# Editing a minibinder against an anti-sigma factor antagonist

The target, an anti-sigma factor antagonist from Actinomycetes: MTDSDLHLDIVETRGPLAVAAVRGEMDLHTTADFYPRATALIDDHPHVILDLSGITFCDSSGLNTLLRLRRHADENGGRLTLAAPTDRVMHILRLTGIDTVFPLYADVTEARAAQPPRPS

The starting binder, 65 residues long: SDEEKAAIVFYYINKFIEVGAEYFSEEEIEEMKRLYEENKDNPELEDVMFMLKGLIEHIEKEKAQ

The predicted pose of the binder on its target:
Amino acid sequence: MTDSDLHLDIVETRGPLAVAAVRGEMDLHTTADFYPRATALIDDHPHVILDLSGITFCDSSGLNTLLRLRRHADENGGRLTLAAPTDRVMHILRLTGIDTVFPLYADVTEARAAQPPRPS
Amino acid sequence: SDEEKAAIVFYYINKFIEVGAEYFSEEEIEEMKRLYEENKDNPELEDVMFMLKGLIEHIEKEKAQ
Repeated sequence: MTDSDLHLDIVETRGPLAVAAVRGEMDLHTTADFYPRATALIDDHPHVILDLSGITFCDSSGLNTLLRLRRHADENGGRLTLAAPTDRVMHILRLTGIDTVFPLYADVTEARAAQPPRPS
Repeated sequence: SDEEKAAIVFYYINKFIEVGAEYFSEEEIEEMKRLYEENKDNPELEDVMFMLKGLIEHIEKEKAQ
């Protein structure tokens, strides 16, 4: 079975923070259903780390969707952070300059370290 | 329309992803630059024009190799 779905798996939640793994291809056929699921997560957890390690392909629709989600997180007083892009996805982010407008980390551990919460 | 301009930018991004910088003619690069200059101050296209500018710079860097 050829599966063109894009999967969003919540790995962890901690107050205003969620970590979610994304798997599949981000393109015109998959992002329309993905976007509302991602915005719902952001509505509940304004700070989201998206683990991109499972993304095998990303085109202009995928890039635009990431930018729309960035705005949504900002509007909710949070921030969308990207983690662990594959070399192919990283190349696409860099060629468009999108790597400069996201907090972007080589792995989820580094992305977590960059997040609030404030220690007490 | 703003939708049509965004679609043109997405066409160029997808072309680069598929075939790379070598397949962009100087004429196409000049058309991309014109599209950017004509629309860079349009707030409805801010994200799209940001991506277009990055793409142009990347293509020119690669072709200068």

The site was mostly helical, with a hydrophobic patch (target L63, L67, I92, L95, I98 and V101) and polar neighbours including D59, S60, N64 and R71. The binder met it with helix 1, around target S60, and helix 3, across the patch toward R71.

All structures and binding outcomes here are predictions, with no experimental data behind them. Each mutant was built from and compared with the running best, initially the starting binder. Edited residues belong to the binder, and their contact partners to the target.

## D47E+M51D

In helix 3, D47 lay against L67 and formed a salt bridge with R71, while M51 contacted L63, L67, T96 and I98. This mutant came out behind in the prediction and could not be placed confidently on the target. A charge facing hydrophobic residues is a likely cost, though the longer acid at 47 may have contributed.

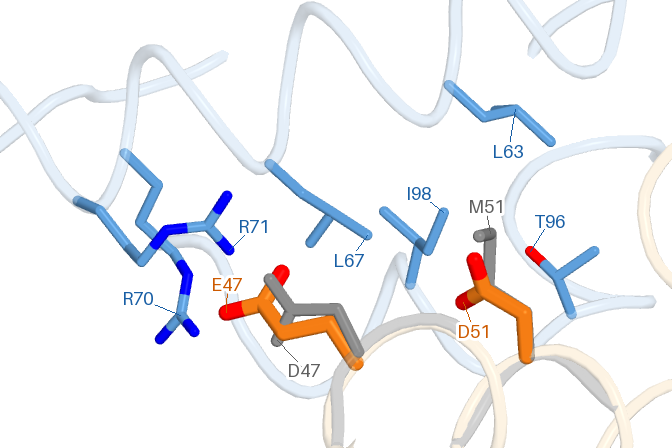
D47E+M51D laid onto the earlier pose near target L63, L67, R71 and I98, with old side chains gray, new ones orange and target residues blue. Only one of the repeated predictions is pictured each time, with dashes for its possible hydrogen bonds; some don't hold up in repeat predictions, and the text doesn't count them.

## I17A+D47G

I17, in helix 1, touched F57, D59 and I92, and D47 paired with R71. Predicted binding was reduced, and the pose became uncertain. Both edits stripped away contacting atoms, and glycine can also loosen a helix, so either could have been responsible.

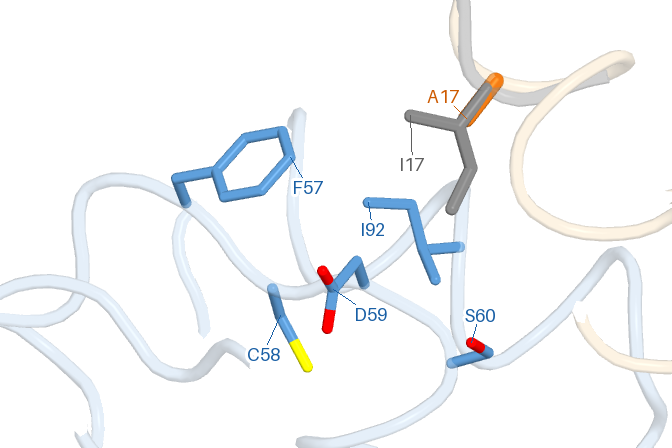
I17A laid onto the earlier pose near target F57, D59 and I92.

## D47L+F50N

D47 met L67 and R71; one turn along, F50 covered G97, I98 and V101. The pair was predicted to destabilize the complex, and no reliable pose emerged. Leucine cannot form a salt bridge, and asparagine probably covers a nonpolar surface poorly.

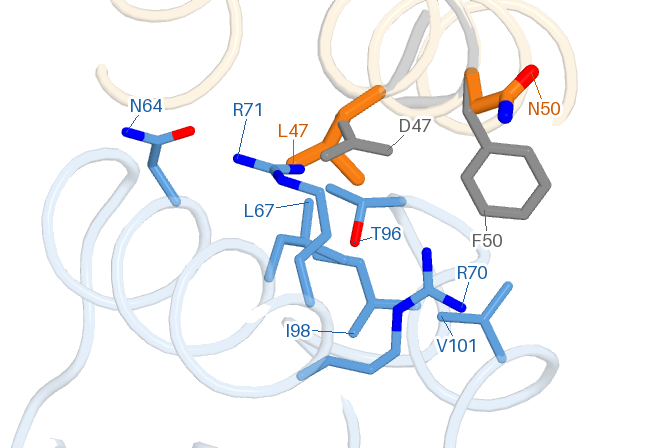
D47L+F50N laid onto the earlier pose near target L67, R71, I98 and V101.

## D47E+L55H

D47 was the partner of R71, whereas L55, also in helix 3, only grazed L95 and T96. The mutant scored below the running best, without a trustworthy placement. Glutamate kept the charge but may have mispositioned it, or the polar histidine may have suited its surroundings poorly.

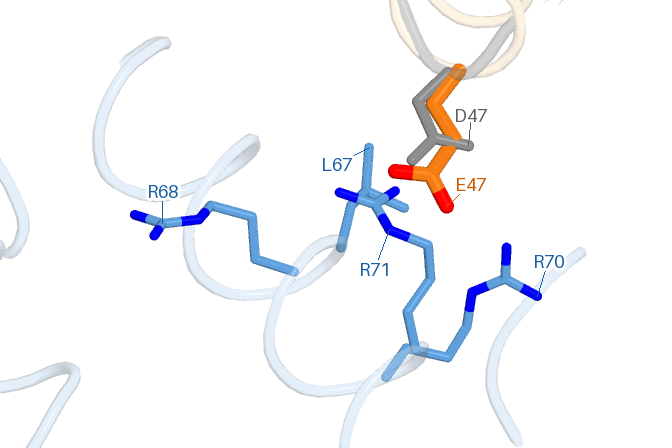
D47E laid onto the earlier pose near target L67, R68 and R71.

## I13F

I13 rested against S60 from helix 1. With this single edit, predicted binding was reduced and the binder's position became unclear. The aromatic ring was perhaps too bulky for the space beside S60.

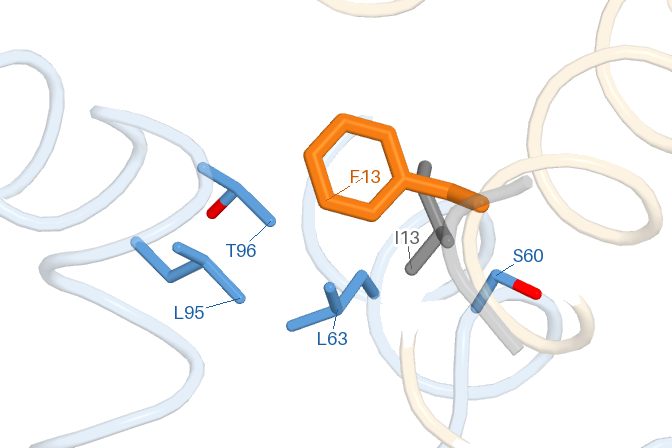
I13F with target S60, L63, L95 and T96.

## F50S+L55M

F50 lay over G97, I98 and V101, and L55 brushed L95 and T96. The mutant fell behind in the prediction, with no dependable pose. Losing the ring's hydrophobic cover seems the likelier cause, but methionine's effect was not separated out.

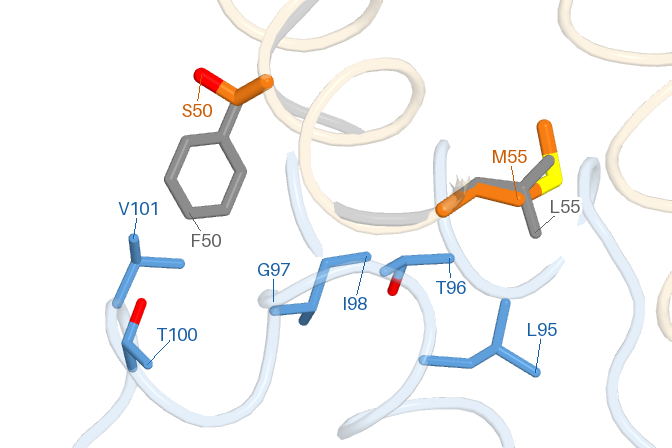
F50S+L55M laid onto the earlier pose near target L95, T96, I98 and V101.

## F10W+M51K

F10, in helix 1, contacted S60 and N64, while M51 faced the hydrophobic patch. These edits were predicted to destabilize the complex and left its arrangement uncertain. Lysine, like aspartate earlier, probably brought a charge where it was costly to bury; tryptophan may also have crowded its neighbours.

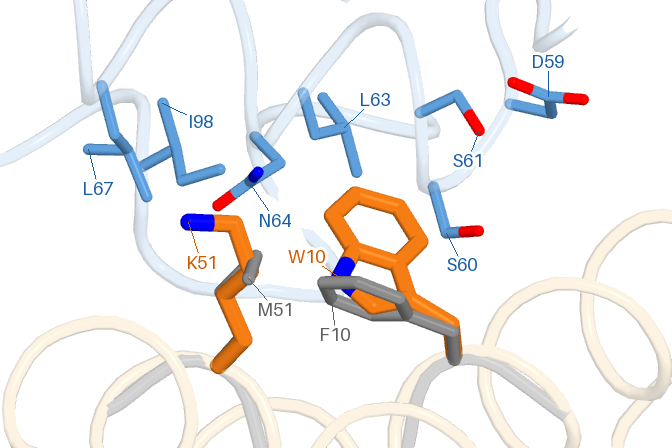
F10W+M51K laid onto the earlier pose near target S60, L63, N64 and L67.

## N14S+E62T

N14, in helix 1, hydrogen-bonded to S60, including its backbone. E62, late in helix 3, had no steady partner. The mutant scored below the running best and could not be positioned reliably. Serine may have been too short to keep the bonds, although an indirect effect of E62T remained possible.

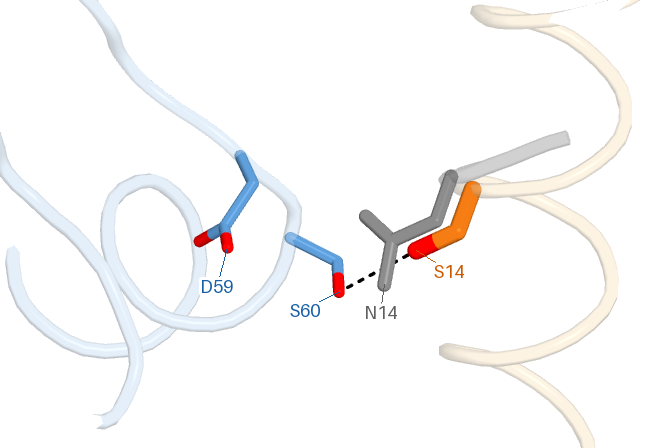
N14S with target D59 and S60.

## L55V

L55 made only glancing contact with L95 and T96. Valine came out ahead in the prediction, and this mutant became the running best. V55 touched the same residues just as lightly, and binder M51 lost its contact with T96, so the contacts did not explain the gain.

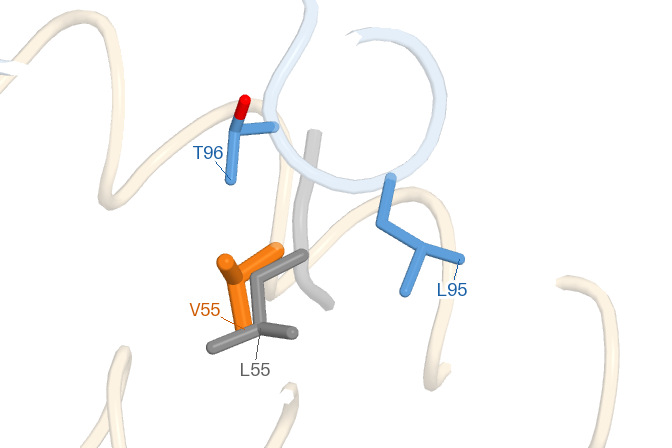
L55V with target L95 and T96.

## N14D+G54A

N14 hydrogen-bonded to S60, and G54, in helix 3, scarcely reached L95 and T96. Predicted binding was greatly improved, and both edits joined L55V in the running best.

D14 kept the bonds to S60, despite lying near the like-charged D59, and A54 settled against T96. Aspartate has nearly asparagine's shape and is a strong hydrogen-bond acceptor; alanine may have filled a small gap and steadied the helix. Neither edit was tested alone, so the credit is shared.

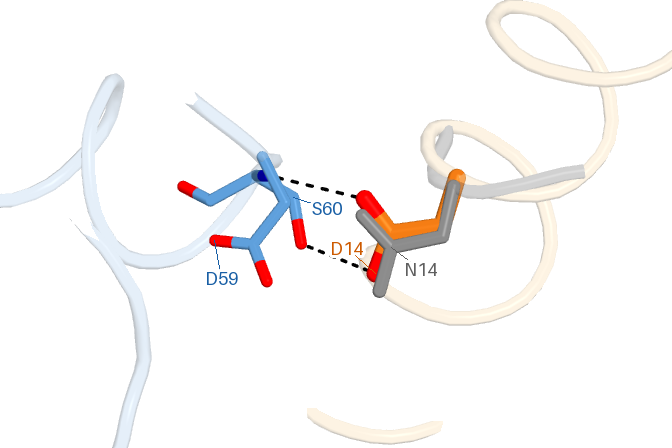
N14D with target D59 and S60.

## V48P

V48, in helix 3, only skimmed N64. Predicted binding was essentially unchanged, and the edit was not kept. P48 made the same faint contact. Proline usually disrupts helices, but may have been tolerated because this position lay near the start of one.

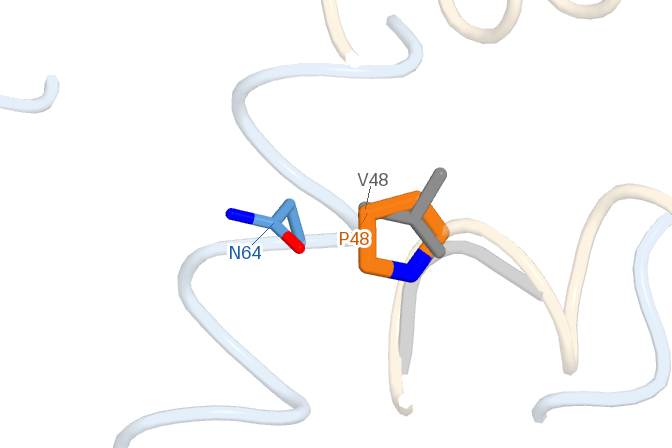
V48P with target N64.

## I17L+H58N

In the running best, I17 contacted I92, while H58, in helix 3, lay against L95 and hydrogen-bonded to the backbone of R94. The pair was predicted to stabilize the complex and was carried forward.

L17 reached both I92 and L95. N58 stayed against L95 and bonded to that residue's backbone instead. Broader hydrophobic contact, a better-placed hydrogen bond, or both could account for the gain.

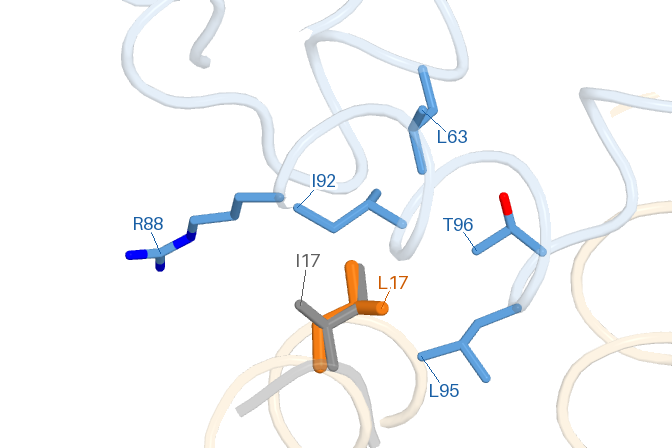
I17L with target L63, I92, L95 and T96.

## F50L+A54K

F50 spanned G97, I98 and V101, and A54 sat against T96. This mutant scored below the running best.

L50 retained only G97. K54 touched T96 and G97, while binder N58 no longer nestled against L95. Leucine probably covered too little of the patch, and the long lysine may have nudged helix 3.

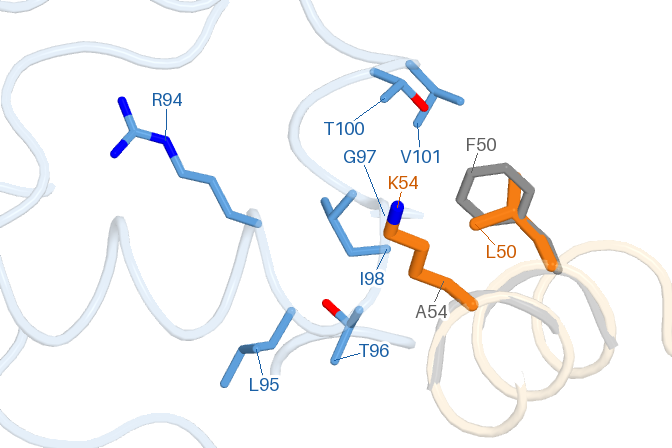
F50L+A54K with target T96, G97, I98 and V101.

## D47Y

D47 still touched L67 and paired with R71. Tyrosine reduced predicted binding. Y47 contacted L67, R68 and R71, but the wider contact apparently did not repay the lost salt bridge. Since the glutamate mutants also fell behind, albeit with other edits, both charge and length may matter here.

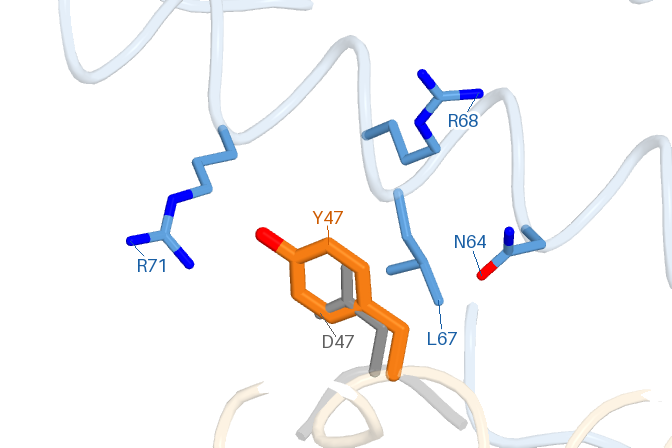
D47Y with target L67, R68 and R71.

## F10L+E46A

F10 met S60 and N64, and E46, in helix 3, formed another salt bridge with R71. The mutant came out about level in the prediction, so the running best stayed.

L10 kept S60, adding a backbone hydrogen bond with it, but lost N64; A46 had no steady partner. Elsewhere, binder L17 gained a backbone hydrogen bond with R88, M51 regained T96, and N58 lost its packing against L95. Gains and losses may have cancelled.

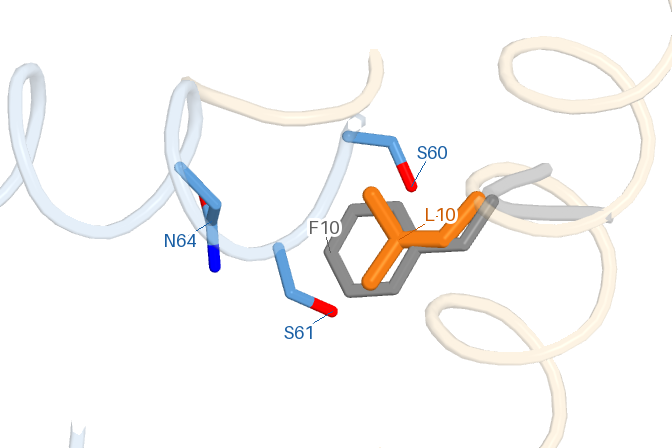
F10L with target S60, S61 and N64.

## F10M+E62D

F10 leaned on S60 and N64, while E62 had no lasting target contact. The mutant came out far behind in the prediction, with no credible pose. Flexible methionine may have fitted less firmly than phenylalanine or leucine, or aspartate may have weakened helix 3. The contacts did not explain so large a drop.

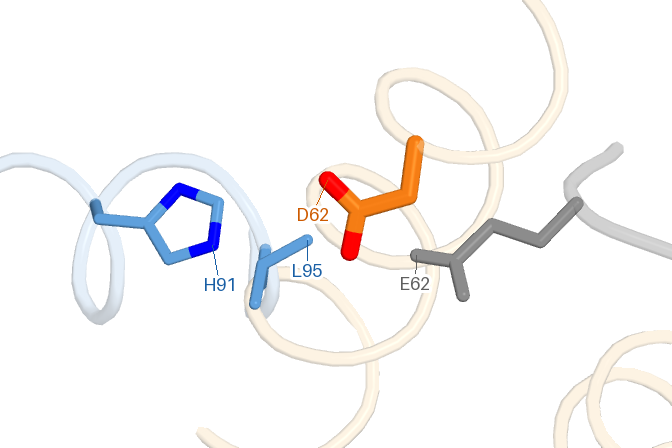
E62D laid onto the earlier pose near target H91 and L95.

## The final design

The overall best carried N14D+I17L+G54A+L55V+H58N. Its predicted binding was greatly improved over the start, and its interface was modelled with confidence.

Its sequence: SDEEKAAIVFYYIDKFLEVGAEYFSEEEIEEMKRLYEENKDNPELEDVMFMLKAVIENIEKEKAQ

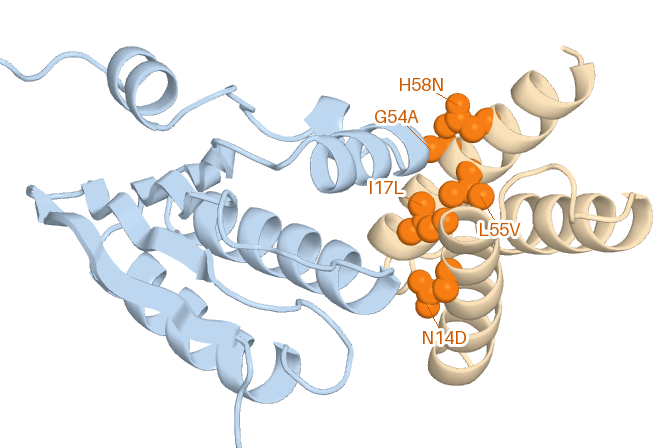
The final complex, with the target pale blue, the binder pale orange and side chains that differ from the start as orange spheres.

## What this target wants from a binder

On helix 1, the predictions favored a hydrogen-bonding side chain at binder position 14, with aspartate facing target S60 in the best design. Around it, I13 touched S60, and F16 and L17 covered target L95, with L17 also reaching I92. Position 10 accepted phenylalanine or, alongside E46A, leucine.

On helix 3, they favored aspartate at 47 for target R71, an aromatic ring at 50 over I98 and V101, and uncharged methionine at 51 against L63, L67 and I98. The salt bridge from binder E46 appeared more dispensable. Farther along, the preferred side chains were compact: alanine at 54 against target T96, valine at 55, and asparagine at 58 bonding to the backbone of target L95.

Single edits argued against an aromatic ring at 13 or 47. Paired edits argued, less conclusively, against charge at 51, smaller residues at 50, alanine at 17, serine at 14, lysine at 54, tryptophan or methionine at 10, and the other replacements tried for D47.